A surface that mixes greasy and polar side chains asks two things of a binder: cover the hydrocarbon closely, and leave no buried polar group without a partner. This site on a DUF4440 domain-containing protein from Aquimarina posed that problem to a nanobody, with aromatic rings, threonines and acidic residues spread over strands and loops. All structures and binding changes here were computed, and none was measured.

Target: MNAVDTIKELDHNWVQNYFNTDQKAFASYLHDDFTYTSNDYVFQKKEYLKHVALGKISVSAFDEEDIEITDFGYTALCKARVKNNTSKSDSQHKEFTLVWHFSGDEWKAIALYDNE

Starting nanobody: EVQLQASGGGFVQPGGSLRLSCAASGATFSNYLMGWFRQAPGKEREFVSAILTIGEVRHYYADSVKGRFTISRDNSKNTVYLQMNSLRAEDTATYYCAWLNLNPGEPAYLYWGQGTQVTVSS

Backbone model:
């Protein structure tokens, strides 16, 4: 399985853990140095996970056709464009940038940029 | 606006060396991902090397170039380098650099430079 297919599988499984409310499995995909950036927040891993668990930050599902992956070998950039289900403006789409990093034995998400 | 200028390509005999440079204007060299890619005529673009800076600095290489190529940086010049030693005919390609800002709280946009040609021939 090439790197692109591996990252697509990781993306889907990570999102699935969120929707299944398996917070331990969801957190296990995140690198210890993980950072979250949005228009409103910049969080390290622990605070991001707290906000997700409290329903203050959501994780959006996306289709494979809406994903663009750039493979940097042991790091992969995943850009996703999703329909904004909770838009408070005229915006019709929300873009995410997720950075996956291979840390010697498995891939972990190291950064998420949640652009609105 | 970030702009990337790749340079340092040229003609070299097998066994020779070249040093590629990717100068990034308008960039902040704090947390970033920079990669080198190459594409030979009739082939898909392939990963060559990358530098990742989030806390620690990490260097990555495709198996085909490990031990021969070295990626490095000079933050005072906003430039990343690819030192290519022991060049082979199969290294002939157009080489491209790509840059991604990874500073928390800043937008993450991927930028691509223009290619620089490397030709390894007798």
């Amino acid at each position: 399985m090439n790197a692109v297919d591996t990252i697509k599988e990781l993306d889907h499984n990570w999102v699935q853990n969120y929707f299944n409310t398996d917070q331990k499995a969801f957190a296990s995909y995140l690198h210890d140095d993980f950072t979250y950036t949005s228009n409103d927040y910049v969080f390290q891993k622990k605070e991001y996970l707290k906000h997700v668990a409290l329903g203050k930050i959501s994780v959006s599902a996306f289709d494979e056709e809406d994903i663009e992956i750039t493979d940097f070998g042991y790091t992969a950039l995943c850009k996703a464009r999703v329909k904004n289900n909770t838009s408070k403006s005229d915006s019709q789409h929300k873009e995410f940038t997720l950075v996956w990093h291979f840390s010697g034995d498995e891939w972990k998400a190291i950064a998420l940029y949640d652009n609105e | 606006e970030v702009q990337l200028q790749a340079s340092g390509g040229g003609f070299v005999q097998p066994g020779g060396s070249l040093r590629l440079s990717c100068a990034a204007s308008g960039a902040t060299f704090s947390n970033y991902l920079m990669g080198w890619f190459r594409q030979a005529p009739g082939k898909e673009r392939e990963f060559v090397s990358a530098i990742l800076t989030i806390g620690e600095v990490r260097h990555y290489y495709a198996d085909s170039v490990k031990g021969r190529f070295t990626i490095s940086r000079d933050n005072s010049k906003n430039t990343v380098y690819l030192q290519m030693n022991s060049l082979r005919a199969e290294d002939t390609a157009t080489y491209y650099c790509a840059w991604l800002n990874l500073n928390p709280g800043e937008p993450a946009y991927l930028y691509w430079g223009q290619g620089t040609q490397v030709t390894v021939s007798s």

Numbering runs sequentially along each chain, without an antibody scheme. Mutations are always in the nanobody, and the residues they touch are the target's. Each mutant was compared with its parent, the best design up to that point.

At the start, the nanobody's L33, F37, F47, A50, A98 and L110 surrounded the target's F72, while its CDR3 loop reached to T37 and Y113.

The first mutant paired G35E in CDR1 with E106H in CDR3. The glycine had grazed F72, and the glutamate T37 and Y113. The prediction was a loss in affinity. No reliable pose emerged, though a charge beside the F72 ring is a plausible culprit.

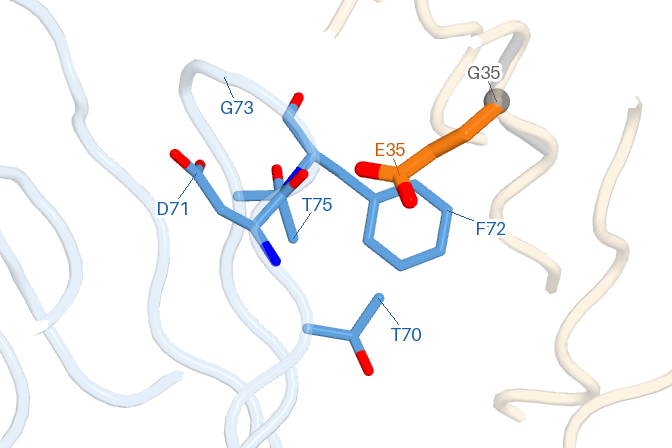
G35E laid onto the parent's pose near T70, D71 and F72, with the old side chain gray, the new orange and target residues blue. Each close-up shows one of several predicted models, with close polar atoms joined by dashes; the text follows the consensus of the predictions, so the two can differ.

A108P changed a CDR3 alanine resting against T97 and Y113. The modelled interface bound better, making this the parent. Proline kept both partners, so it may have helped by stiffening the loop or fitting more snugly.

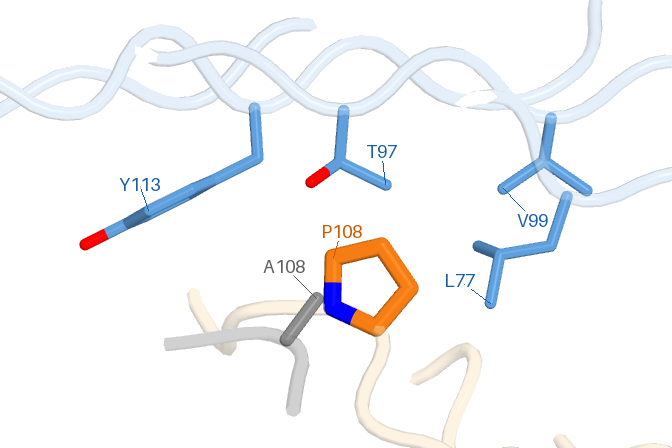
A108P beside the target's T97, V99 and Y113.

E106Q neutralized a glutamate that just brushed T37. The target was predicted to be bound about as well as by the parent, which stayed. Glutamine only skimmed T37 and Y113, suggesting this charge mattered little.

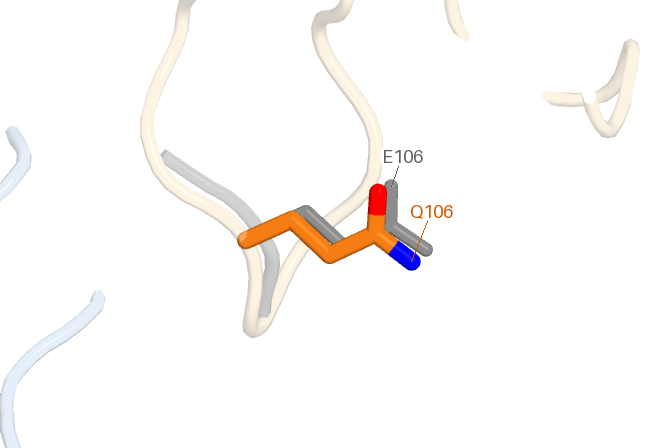
E106Q, with no target residue close enough to draw.

L33M and L100P replaced two leucines, one against F72 and T75, the other in CDR3 against L77. Together they greatly weakened predicted binding. The pose was uncertain, but proline at 100 may have distorted the base of the loop.

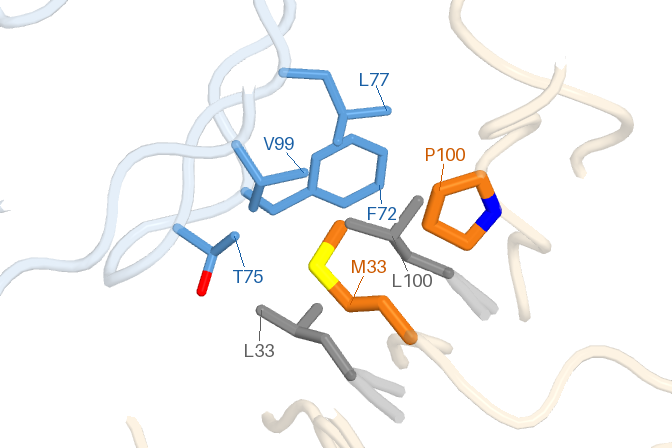
L33M and L100P near the target's F72, T75 and L77.

R58L altered a CDR2 arginine at the fringe of H101, while P108A undid the proline against T97 and Y113. This probably left the nanobody binding about as tightly, and the parent stood. Alanine lost T97, but the nanobody's F37 and A50 gained contacts around F72, perhaps compensating.

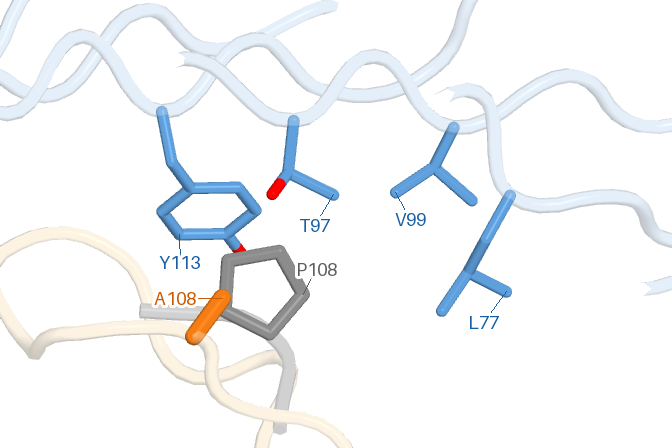
P108A near the target's T97 and Y113.

I54P, P104G and G105P changed residues that touched I110, touched T35 and hydrogen-bonded through the backbone to T37, respectively. Computed affinity fell sharply. No dependable pose was found; moving prolines and glycines may have reshaped the loops, and proline has no backbone NH to donate.

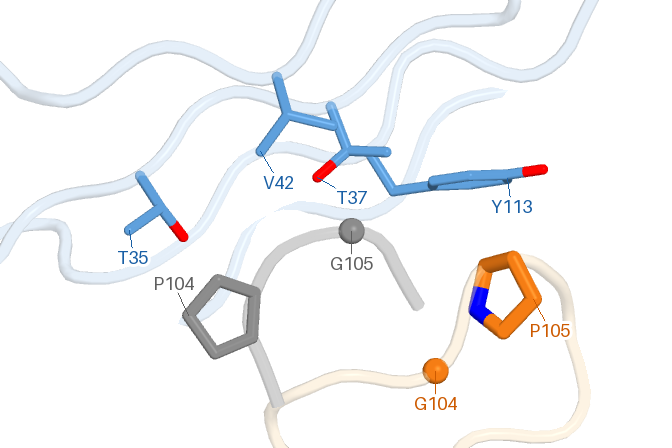
P104G and G105P laid onto the parent's pose near T35, T37 and Y113.

G105T and P108N replaced the glycine bonded to T37 and the proline against T97 and Y113. The prediction was a large loss in affinity. The mutant could not be placed reliably, but branched threonine may resist a bend that glycine allows.

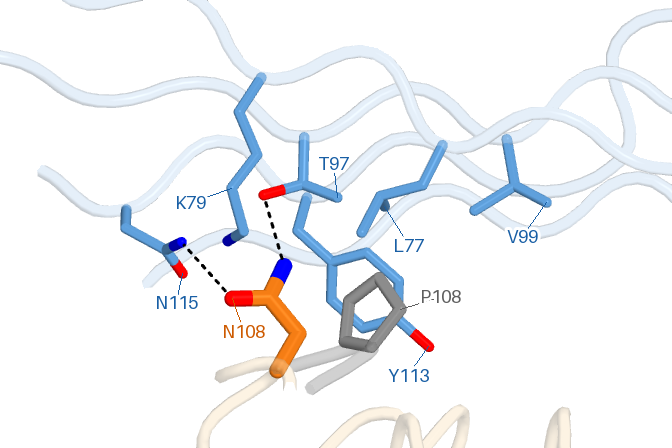
P108N near the target's T97, V99 and Y113.

G105S and P108L revisited those two positions and their contacts. The modelled interface bound worse, again without a trustworthy pose. All three mutants lacking G105 had lost ground, hinting that glycine mattered, although it never changed alone.

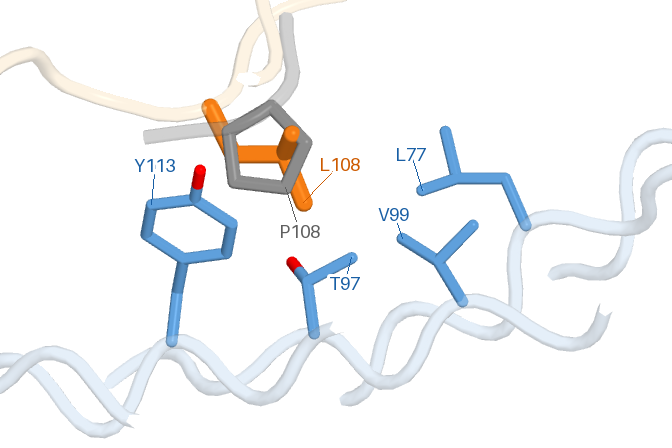
P108L near the target's L77, T97 and Y113.

L33V shortened the leucine against F72 and T75, and G55F put a ring on a CDR2 glycine with no steady contact. The target was predicted to be bound better, and this became the parent. Valine kept both partners, while phenylalanine reached H31, H101 and I110. The pose shifted, and the nanobody's R58 hydrogen-bonded to the backbone of the target's F102. The newly covered surface is a likely explanation, though neither mutation was isolated.

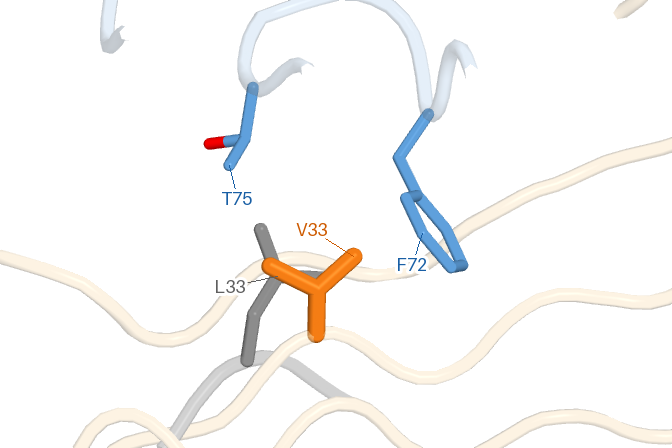
L33V beside the target's F72 and T75.

R58S, L100P and L110I changed that arginine, which also touched Y74, and two leucines against F72 and L77. They greatly weakened predicted binding. Serine lost the hydrogen bond and isoleucine lost F72. Proline kept its partners, so any harm it did may have come through loop shape.

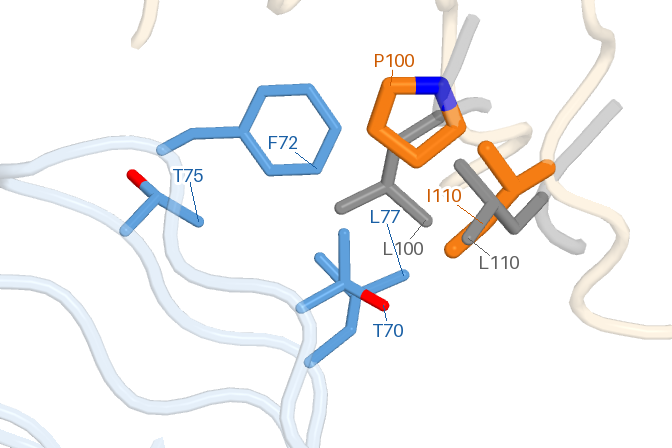
L110I and L100P near the target's T70, F72 and L77.

P107K replaced a CDR3 proline lying against T37 and Y113. It probably left the nanobody binding less tightly. Lysine kept Y113 but lost T37 and formed no salt bridge, apparently surrendering packing for nothing.

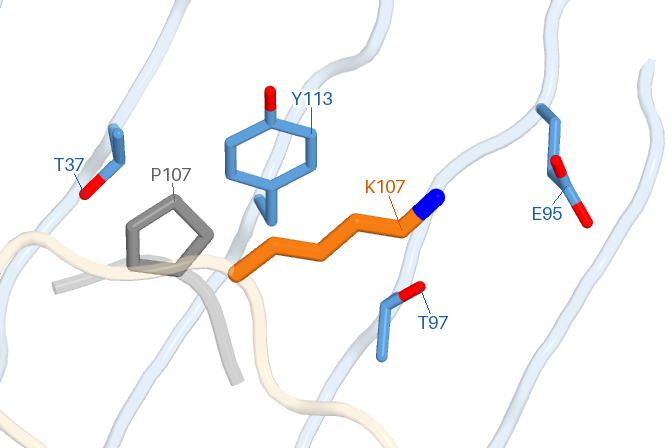
P107K near the target's T37, E95 and Y113.

L52F enlarged a CDR2 leucine against Y74, and E106Q again replaced the glutamate brushing T37. Computed affinity rose, and both mutations entered the parent. In a shifted pose, phenylalanine met H101 and I110, the nanobody's F47 took up Y74, and its R58 bonded to the backbone of the target's S103. E106Q had been neutral in an earlier parent, so the ring was the likelier contributor.

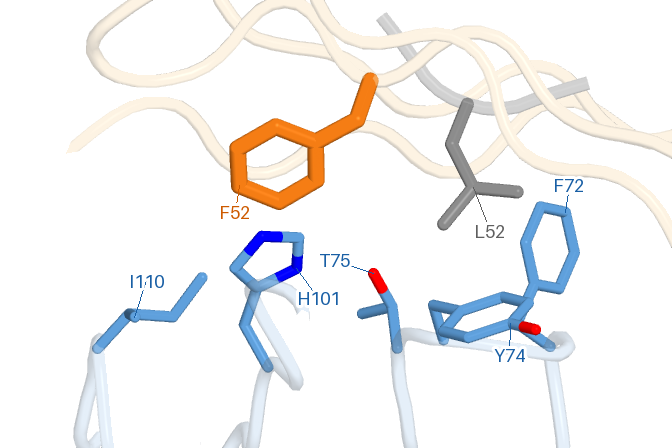
L52F among the target's Y74, H101 and I110.

G35I and F52H changed the glycine grazing F72 and the ring against H101 and I110. The prediction was a large loss in affinity. Isoleucine reached F72, but the nanobody's V33 and A98 lost it, suggesting crowding. Histidine gave up I110, and its new hydrogen bond to T75 did not rescue the pair.

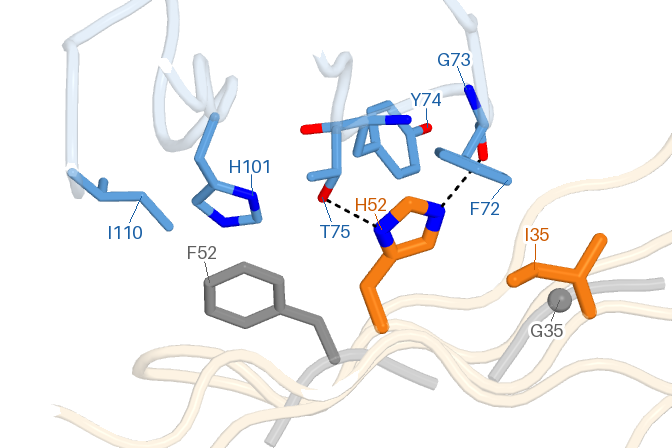
F52H and G35I near the target's F72, T75 and H101.

I54V, N103S and P107K came together. Neither the isoleucine nor the proline had a steady contact in this parent, while the asparagine made a backbone hydrogen bond to Y113. The modelled interface bound better, and all three were kept. Valine stayed clear of the target and serine only grazed Y113, but lysine formed a salt bridge with E95 and touched E116. Unlike the earlier P107K, this one cost no proline contacts and found an acid, which may explain the difference, though its companions could have contributed.

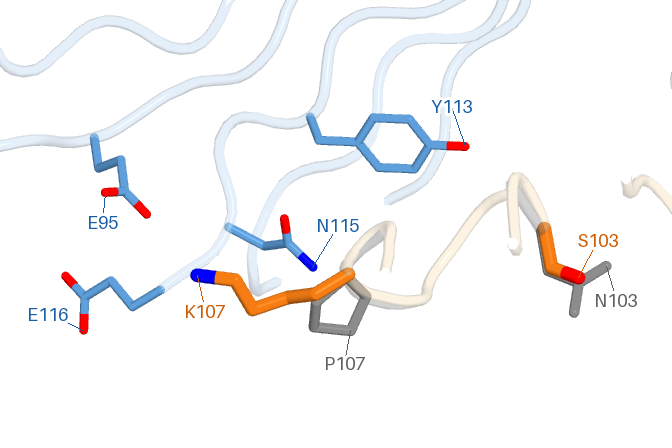
P107K and N103S near the target's E95, Y113 and E116.

L102F enlarged a CDR3 leucine that touched V99 and hydrogen-bonded through its backbone to Y113. The target was predicted to be bound far worse. The ring touched V99, I110 and Y113, but the backbone bond to Y113 passed to the nanobody's S103. The extra bulk perhaps pushed the loop out of position.

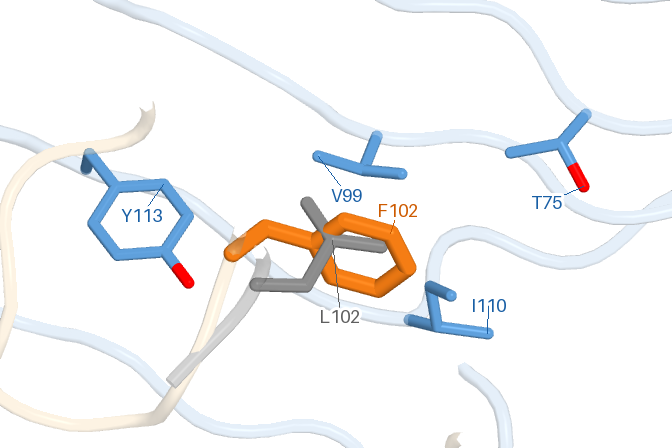
L102F among the target's V99, I110 and Y113.

F52L and L100A shrank the ring against H101 and I110 and the leucine against F72 and L77. They weakened predicted binding. Position 52 lost I110, while alanine lost F72 and scarcely reached L77, so thinner hydrophobic coverage was a likely cause.

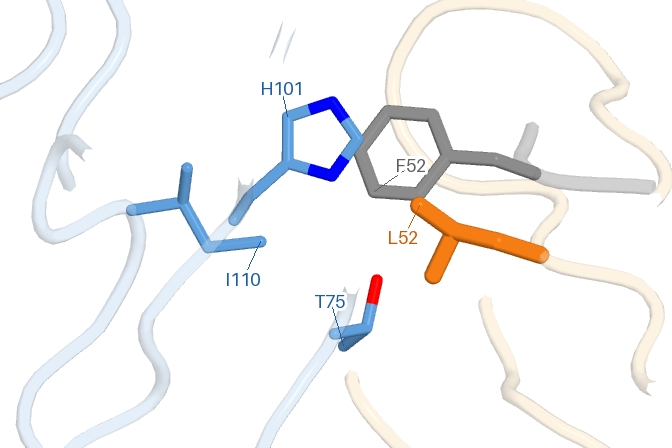
F52L near the target's H101 and I110.

F52Y and L100W enlarged those same residues, while F55M replaced the ring against H31, D33 and I110. This probably left the nanobody binding far less tightly. With no credible pose, the cause stayed open, though tryptophan may have been too large beside F72.

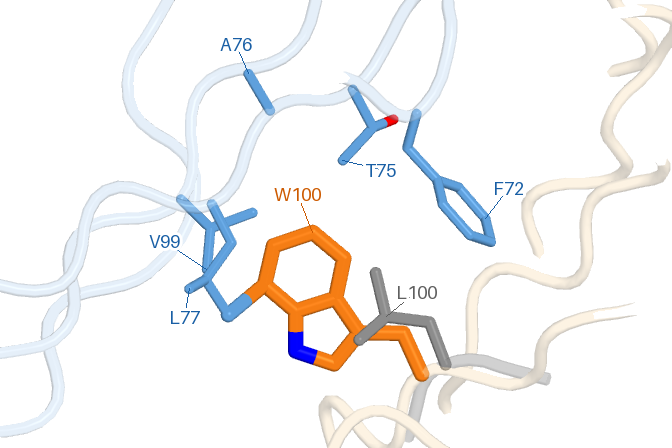
L100W near the target's F72, T75 and L77.

The best design carried L33V, L52F, I54V, G55F, N103S, E106Q, P107K and A108P. It was predicted to bind far better than the start, with a confidently modelled interface.

Final nanobody: EVQLQASGGGFVQPGGSLRLSCAASGATFSNYVMGWFRQAPGKEREFVSAIFTVFEVRHYYADSVKGRFTISRDNSKNTVYLQMNSLRAEDTATYYCAWLNLSPGQKPYLYWGQGTQVTVSS

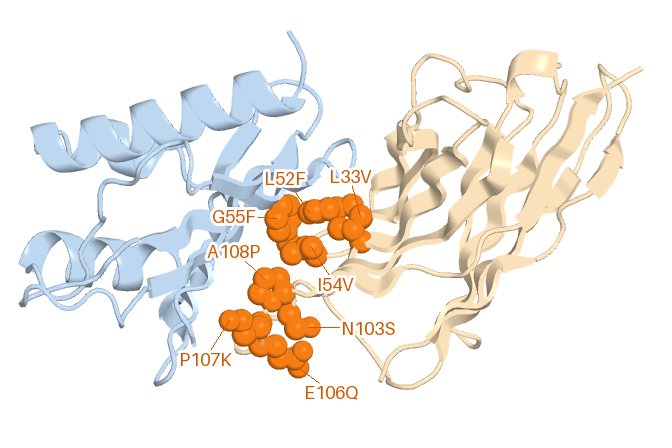
The final complex, with the target pale blue, the nanobody pale orange and the changed side chains as orange spheres.

The predictions favor a close hydrophobic cradle for the target's F72, built from the nanobody's V33, F37, F47, A98, L100 and L110, with glycine at 35 leaving room. They favor phenylalanines at nanobody positions 52 and 55 to cover the target's I110 and nearby histidines, while R58 and Y60 supply hydrogen bonds. In CDR3, they favor leucine at 102 and glycine at 105, whose backbones bond to the target's Y113 and T37, proline at 108 against T97 and Y113, and lysine at 107 provided it reaches E95.

They disfavor an aromatic ring at 102 and, less certainly because other mutations came along, charge or bulk at 35 and any replacement tried for L100 or G105.